# Mutating a nanobody against a Brevibacillus LuxR family regulator

The nanobody covers a largely helical surface of its target, a LuxR family transcriptional regulator from Brevibacillus. Nonpolar side chains make up much of this surface, alongside acidic residues near the N terminus and a loop at the C terminus.

Target sequence: MTENQLLDKLMNGVSEKYGLTPQESKVLAMLLQGYSIPQVAVHLEVSPYTAEKHSQTVLRKLNIMYKRELPFWLLKEMETVKGMVKL

Starting nanobody: QVQLQESGGGLVQPGGSLRLSCAASGFTFNGIMDYWVRQAPEKGLEWVSTISVRHGMIYYADSVKGRFTVSRDNAKNTLYLQMNSLKPEDAAQYYCAKLYFTLNLRLRLYRGQGTQVTVSS

Predicted complex (target, then binder):
């Protein structure tokens, strides 16, 4: 299985593992790319307040406190997939 | 056409230093993280260091903390790994990698060909 096939499996599994809705998975992808809350709000066509609530819901479902933890959270998720990078 | 080209590997004595470079070209995707991984003979792929796109999120494996420094020059689109106080156990093929989302939000990894670091004991 290639690394990118493993990443597809990982990302499909993340949504199920953490109970993310399709919109929450999109928010997660934007937060991982470093989008600010105003940028998320623009992409979703919602208020900054609503975008902040979506962001907080995603973090809560992932069981982490702060957006800055997301890169390391993803590295840890990648480690759980055999054949990926060992931390 | 995307490319990652590592350079700067070579032979050093224990305690020596090397600076690895990873020049990126052809990437039009939003990046999440740039990272270094390494593979020694008869060992699996080991994570070394990560720097996030925003540069405020830098992580190191415990085995290299205090000795290695990752950095990025955005103007040159180049990732660096400064390796000091090298040990025989640091000998490996070193790869840079870029983790990114495609426009349709699929997570993708692109890894370079690697550069060899040899530490003579």
């Amino acid at each position: 299985m290639t690394e990118n096939q493993l990443l597809d499996k990982l990302m499909n599994g993340v949504s199920e593992k953490y109970g993310l809705t399709p919109q929450e998975s999109k928010v997660l992808a934007m937060l991982l790319q470093g989008y600010s809350i105003p940028q998320v709000a623009v992409h979703l066509e919602v208020s900054p307040y609503t975008a902040e609530k979506h962001s907080q819901t995603v973090l809560r479902k992932l069981n982490i406190m702060y957006k800055r933890e997301l890169p390391f959270w993803l590295l840890k998720e990648m480690e759980t997939v055999k054949g990926m990078v060992k931390l | 056409q995307v490319q990652l080209q590592e350079s700067g590997g070579g032979l050093v004595q224990p305690g020596g230093s090397l600076r690895l470079s990873c020049a990126a070209s052809g990437f039009t995707f939003n990046g999440i993280m740039d990272y270094w991984v390494r593979q020694a003979p008869e060992k699996g792929l080991e994570w070394v260091s990560t720097i996030s796109v925003r540069h405020g999120m830098i992580y190191y494996a415990d085995s290299v903390k205090g000795r290695f420094t990752v950095s990025r020059d955005n103007a040159k689109n180049t990732l660096y790994l400064q390796m000091n106080s090298l040990k025989p156990e640091d000998a490996a093929q070193y790869y840079c990698a870029k983790l990114y989302f495609t426009l349709n939000l699929r997570l993708r990894l692109y890894r370079g060909q690697g550069t060899q670091v040899t530490v003579s004991s």

Every structure and outcome here is a computed prediction, with no binding measurement behind it. Numbering runs sequentially along each chain and follows no antibody scheme.

At the start, the binder's CDR3 lays F101 against target A29, L32 and Q33, and L107 against target L7, M11 and L74. Its R106 and R108 form salt bridges with target D8, while framework L45 and W47 hydrogen-bond, backbone to backbone, with K86 in the target's tail. Each variant is made from, and compared with, the best design so far, called the incumbent.

## L105→E and L107→M

This CDR3 variant is predicted to bind far more weakly than the start. Binder L105 had rested on target K26 and L107 on a nonpolar patch, but the variant cannot be placed reliably. Glutamate can pair with lysine, yet nothing shows it doing so here.

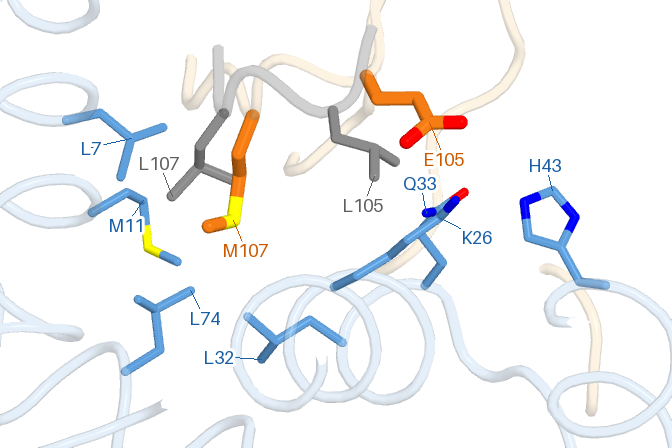
L105→E and L107→M, with old side chains gray, new ones orange, and target residues including L7, M11 and K26 blue. Throughout, dashed lines are the polar contacts of just the one model drawn; the text goes by what most predictions agree on, which may be fewer bonds.

## I32→T and R108→S

Far weaker binding is predicted for these CDR1 and CDR3 mutations. Binder I32 had touched target L32, while R108 engaged target N4 and D8. Neither replacement holds a lasting contact, and the binder moves. Serine, short and uncharged, cannot supply the salt bridge.

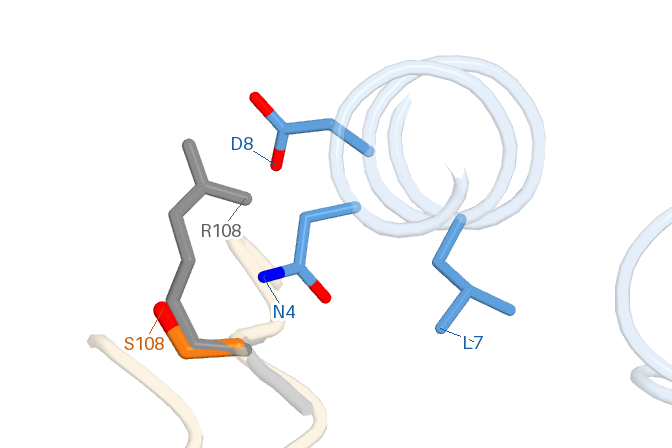
R108→S beside target N4, L7 and D8.

## F101→L and L105→M

With these CDR3 mutations, the nanobody is predicted to bind more weakly. Both new side chains reach target M30, but position 101 gives up target L32. As the binder resettles, its M33 leaves target P71 and L74, so the new contacts may not repay the old.

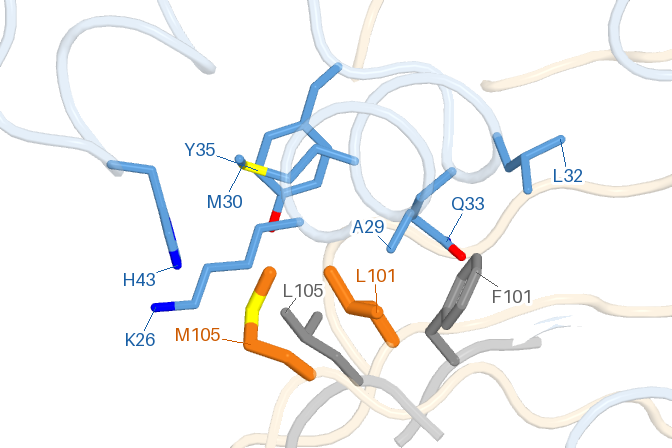
F101→L and L105→M near target K26, A29, M30 and L32.

## F101→V and L107→Y

The prediction for this CDR3 pair is much weaker binding. Valine keeps the phenylalanine's partners, while tyrosine trades target L74 for L32. The binder repositions and loses its backbone bonds to target K86, suggesting that CDR3 changes can disturb distant contacts.

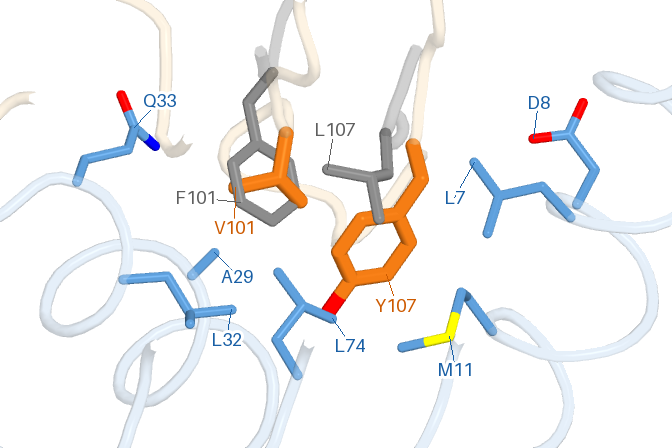
F101→V and L107→Y among target L7, M11, L32 and L74.

## G31→A and I32→E

This CDR1 variant is predicted to bind far more weakly. Binder G31 had no stable partner, I32 lay against target L32, and no dependable arrangement emerges afterward. A charge beside leucine could be costly, as could losing glycine's flexibility.

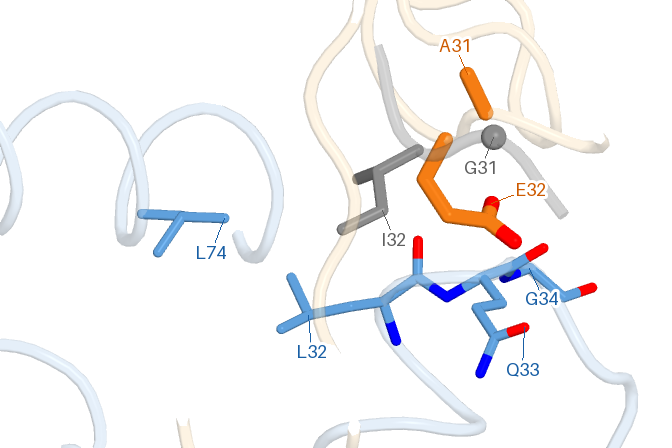
G31→A and I32→E, overlaid on the earlier pose, near target L32, Q33 and L74.

## L107→F and R108→H

Changing these CDR3 neighbors greatly weakens predicted binding and leaves the placement uncertain. Histidine is shorter than arginine and mostly neutral, so it probably cannot maintain the bridge to target D8. Phenylalanine may also fit poorly where leucine met target L7, M11 and L74.

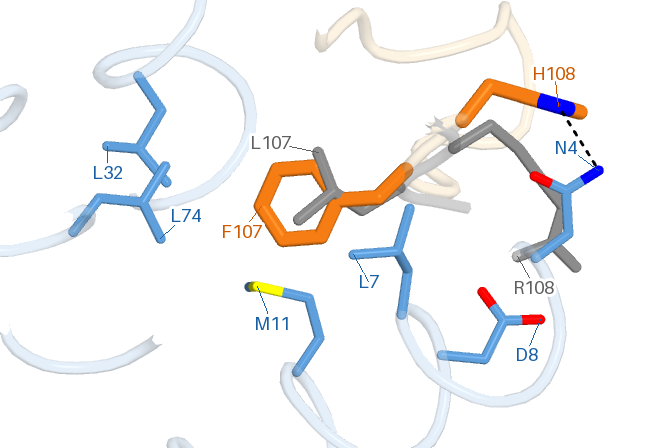
L107→F and R108→H with target N4, L7, D8 and M11.

## F101→H and R106→N

Together, these CDR3 mutations give a variant expected to bind far more weakly. Its contacts cannot be assigned with confidence. Plausible costs are a more polar ring beside target A29 and L32, and the loss of a charge that paired with target D8.

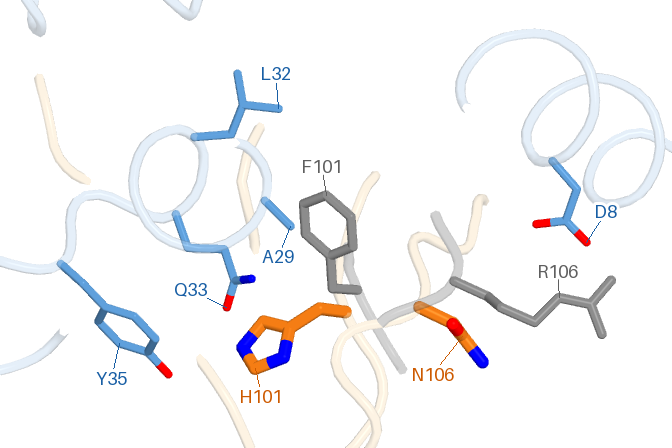
F101→H and R106→N near target D8, A29 and L32.

## S52→R and L107→N

Predicted binding is much weaker, and no trustworthy complex results. In CDR2, S52 had only grazed target P71, whereas binder L107 sat among nonpolar side chains. Asparagine would likely find few hydrogen-bond partners there, although the bulky arginine may share the blame.

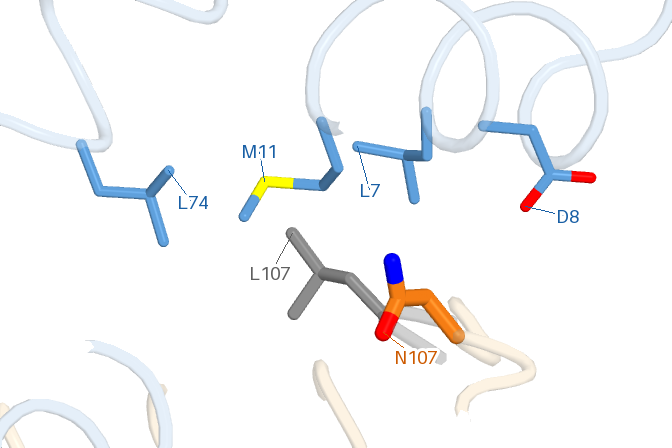
L107→N, overlaid on the earlier pose, beside target L7, M11 and L74.

## S52→D and H55→D

Two aspartates in CDR2 make the predicted binding far weaker. Binder D52 sits more fully against target P71, and position 55 still lacks a regular partner. The binder moves and loses its backbone bonds to target K86, perhaps because charge is poorly accommodated beside the proline.

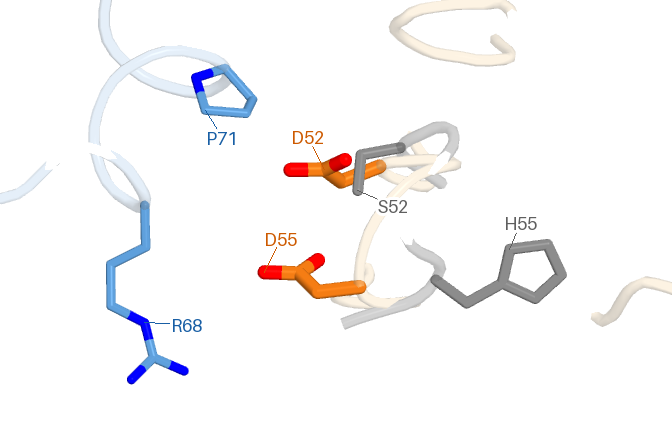
S52→D and H55→D with target R68 and P71.

## N30→Q and L99→H

This variant is predicted to bind far more weakly, with no well-defined docking position. N30 in CDR1 had no persistent contact, while L99 in CDR3 met target L74. Losing that nonpolar pairing seems the likelier cause, though the effects are not separated.

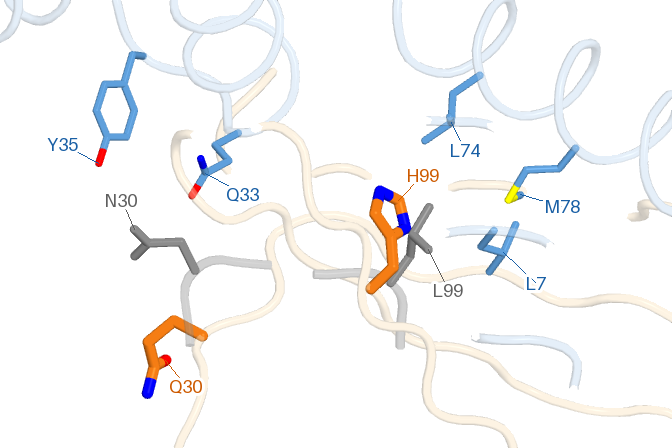
N30→Q and L99→H near target Q33, L74 and M78.

## S52→Y and L107→F

Aromatic rings at these CDR2 and CDR3 positions are predicted to weaken binding greatly. Tyrosine reaches target Q33, G34 and P71, while phenylalanine exchanges target L74 for L32. The binder shifts and its backbone bonds to target K86 disappear, echoing the variant with tyrosine at 107.

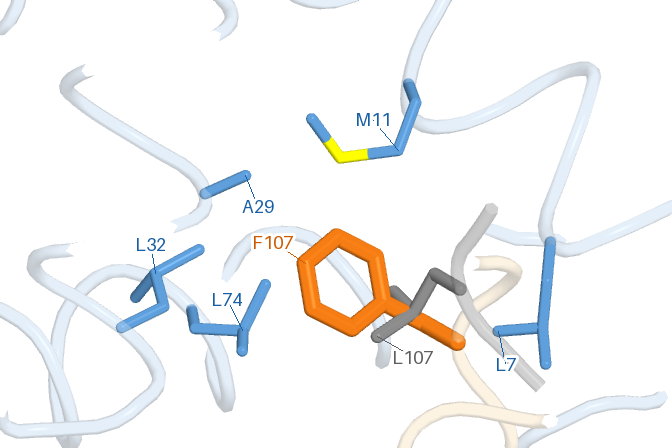
L107→F among target L7, M11, L32 and L74.

## S52→L and R54→N

This CDR2 variant is predicted to bind more tightly and replaces the starting design as incumbent. Where serine skimmed target P71, leucine rests against both P71 and F72. Position 54 swaps contact with target G34 for a hydrogen bond to the target's Q33 backbone. Leucine plausibly suits the two nonpolar rings, but either mutation could supply the gain, which comes despite losing the backbone bonds to target K86.

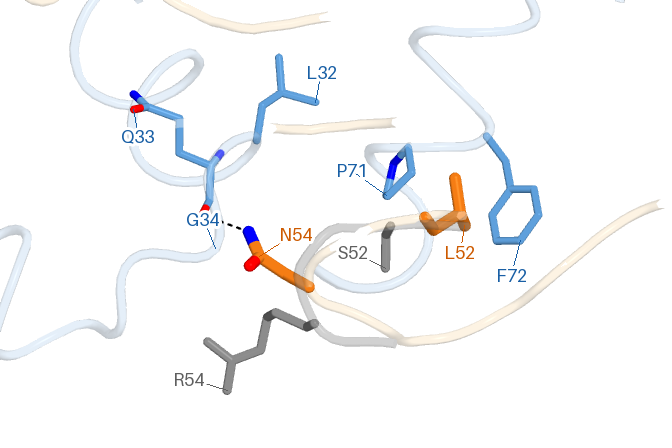
S52→L and R54→N beside target Q33, G34, P71 and F72.

## Y35→D and L99→H

Against the new incumbent, this variant is predicted to bind far more weakly. The CDR1 tyrosine had leaned on target L87, whereas aspartate finds no lasting partner, and framework contacts with the tail also lapse. Histidine keeps position 99's contact with target M78, though it may suit that nonpolar neighbor less well.

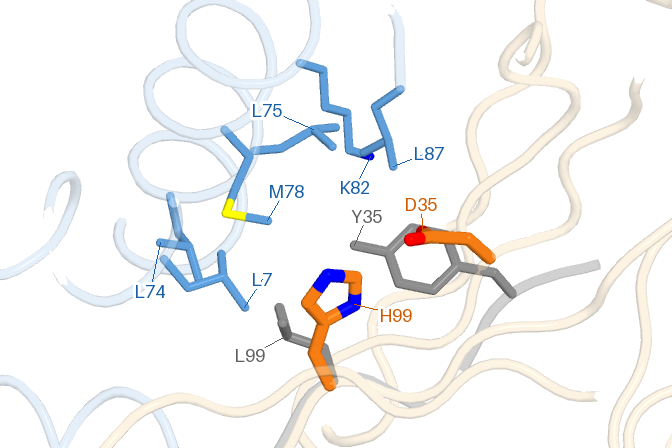
Y35→D and L99→H near target L75, M78 and L87.

## N54→Q and L99→P

Much weaker binding is expected from this pair. In a displaced binder, Q54 lacks the hydrogen bond to target Q33 and merely brushes G34, while P99 leaves target M78 for a glancing contact with Q33. Proline's constrained backbone may reshape CDR3.

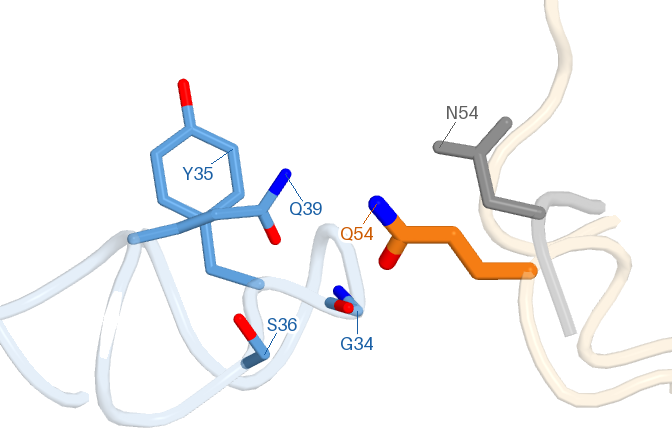
N54→Q near target G34, Y35 and S36, with the old binder overlaid on the new pose.

## F101→H and L105→V

The variant with these CDR3 mutations is predicted to bind far more weakly and cannot be positioned with confidence. The original pair covered target K26, A29, L32 and Q33. A polar ring and a shorter side chain may cover that stretch poorly.

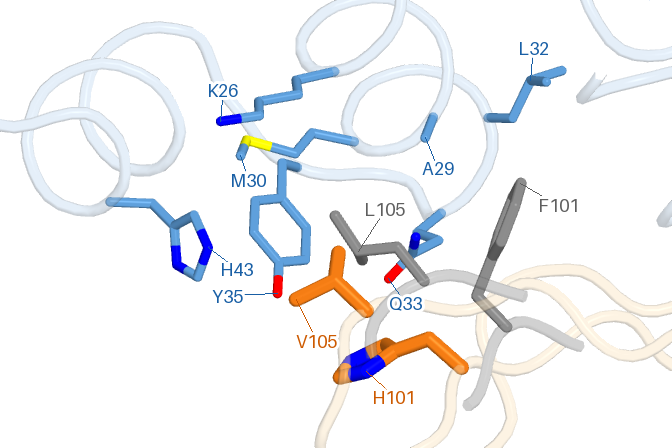
F101→H and L105→V with target K26, A29, L32 and Q33.

## M33→Y and Y35→Q

Tighter binding is predicted for these CDR1 mutations, and both are carried forward. Binder M33 had touched target P71 and L75; tyrosine spans target L75, M78 and L87. Glutamine at 35 retains only a light touch on target L87. The ring may fill this nonpolar region better from position 33, although neither mutation is tested alone.

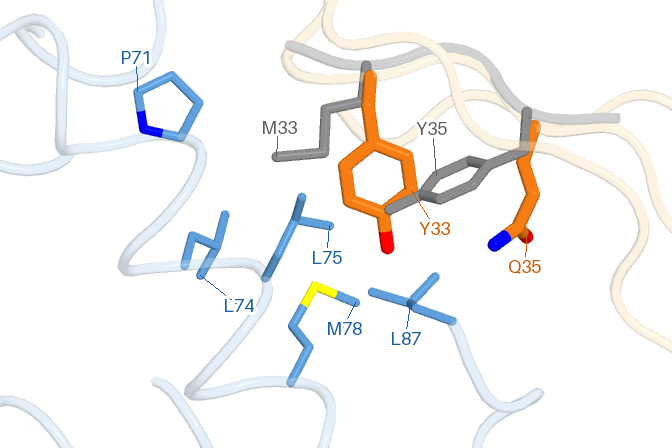
M33→Y and Y35→Q among target P71, L75, M78 and L87.

## T102→D and L109→I

This CDR3 variant is predicted to bind more tightly and becomes the incumbent. Isoleucine preserves the contact with target E3 and the backbone hydrogen bond to N4, and adds target L7 and M84. Binder Q35 also gains a hydrogen bond to the target's K86 backbone. Position 102 has no consistent partner before or after, so isoleucine's different branching is the more visible explanation, though aspartate could act indirectly.

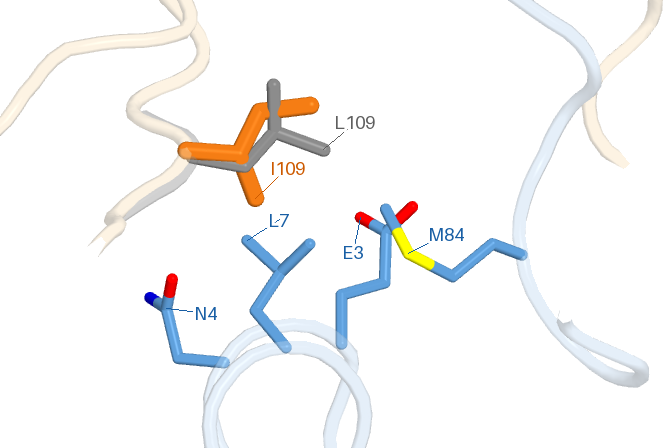
L109→I beside target E3, N4, L7 and M84.

## F101→I and R108→M

These CDR3 mutations leave the nanobody predicted to bind far more weakly. Isoleucine keeps target L32 and Q33 but loses A29. Methionine only skims target N4 and L7, forfeiting arginine's hydrogen bond to the N4 backbone and its salt bridge with D8. A long side chain without charge appears to be a poor substitute.

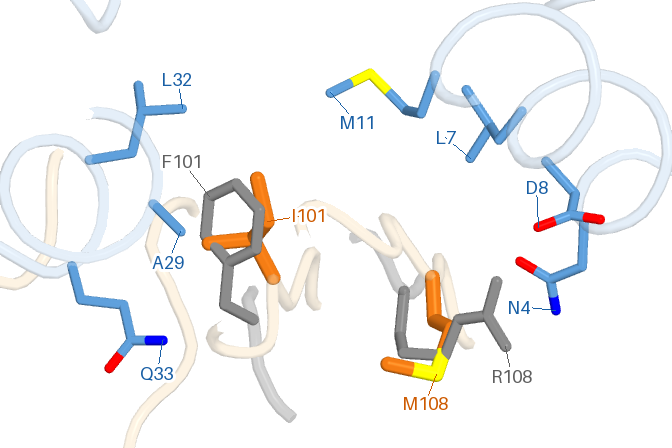
F101→I and R108→M near target N4, D8, A29 and L32.

## Y33→M and L52→D

This variant is predicted to bind more weakly, so the incumbent stands. Binder Y33 had hydrogen-bonded to the backbone at target P71 and L75; methionine still touches both, but loses those bonds and the contacts with target L74 and L87. Aspartate at 52 keeps target P71 while giving up F72 and L75. Both changes probably leave nonpolar surface less well covered.

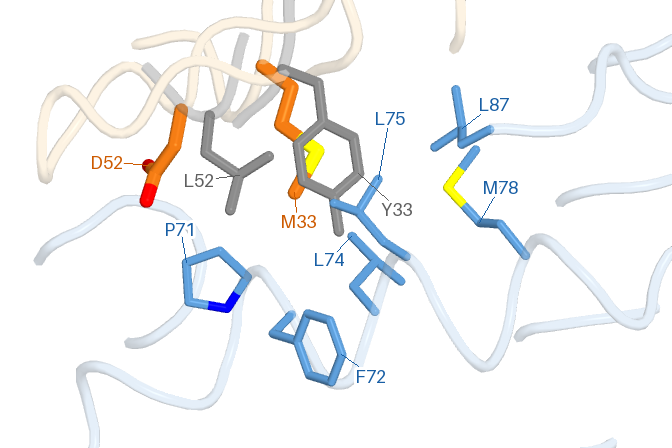
Y33→M and L52→D with target P71, F72, L75 and L87.

## M33→Y, Y35→Q, S52→L, R54→N, T102→D and L109→I together

The best design carries these six mutations. It is predicted to bind far more tightly than the start, and its modelled interface is confident.

Final sequence: QVQLQESGGGLVQPGGSLRLSCAASGFTFNGIYDQWVRQAPEKGLEWVSTILVNHGMIYYADSVKGRFTVSRDNAKNTLYLQMNSLKPEDAAQYYCAKLYFDLNLRLRIYRGQGTQVTVSS

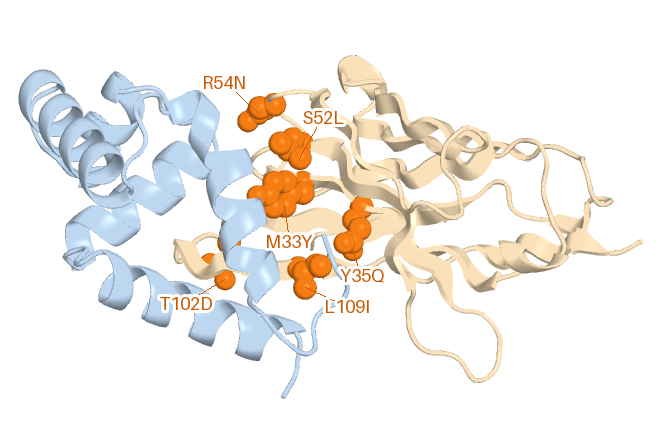
The whole final complex, with the target pale blue, the binder pale orange, and side chains that differ from the start as orange spheres.

The predictions favor broad nonpolar coverage with a few well-placed polar anchors. Around target P71, F72, L74 and L75, they favor leucine at binder position 52 and tyrosine at 33, which offers both a ring and hydrogen bonding. Binder Q35, L45, W47 and T50 hold the target's tail.

In CDR3, they favor phenylalanine at 101 against target A29, L32 and Q33, leucines at 99, 105 and 107, and isoleucine at 109 against target L7 and M84. Arginines at binder positions 108 and 111 complement target D8 and E3.

The predictions disfavor removing the charge at binder position 108, putting charge at 32 or 52, placing histidine at 99 or 101, and making 107 aromatic or polar. Because every variant changes two residues, these preferences are inferences from pairs of mutations.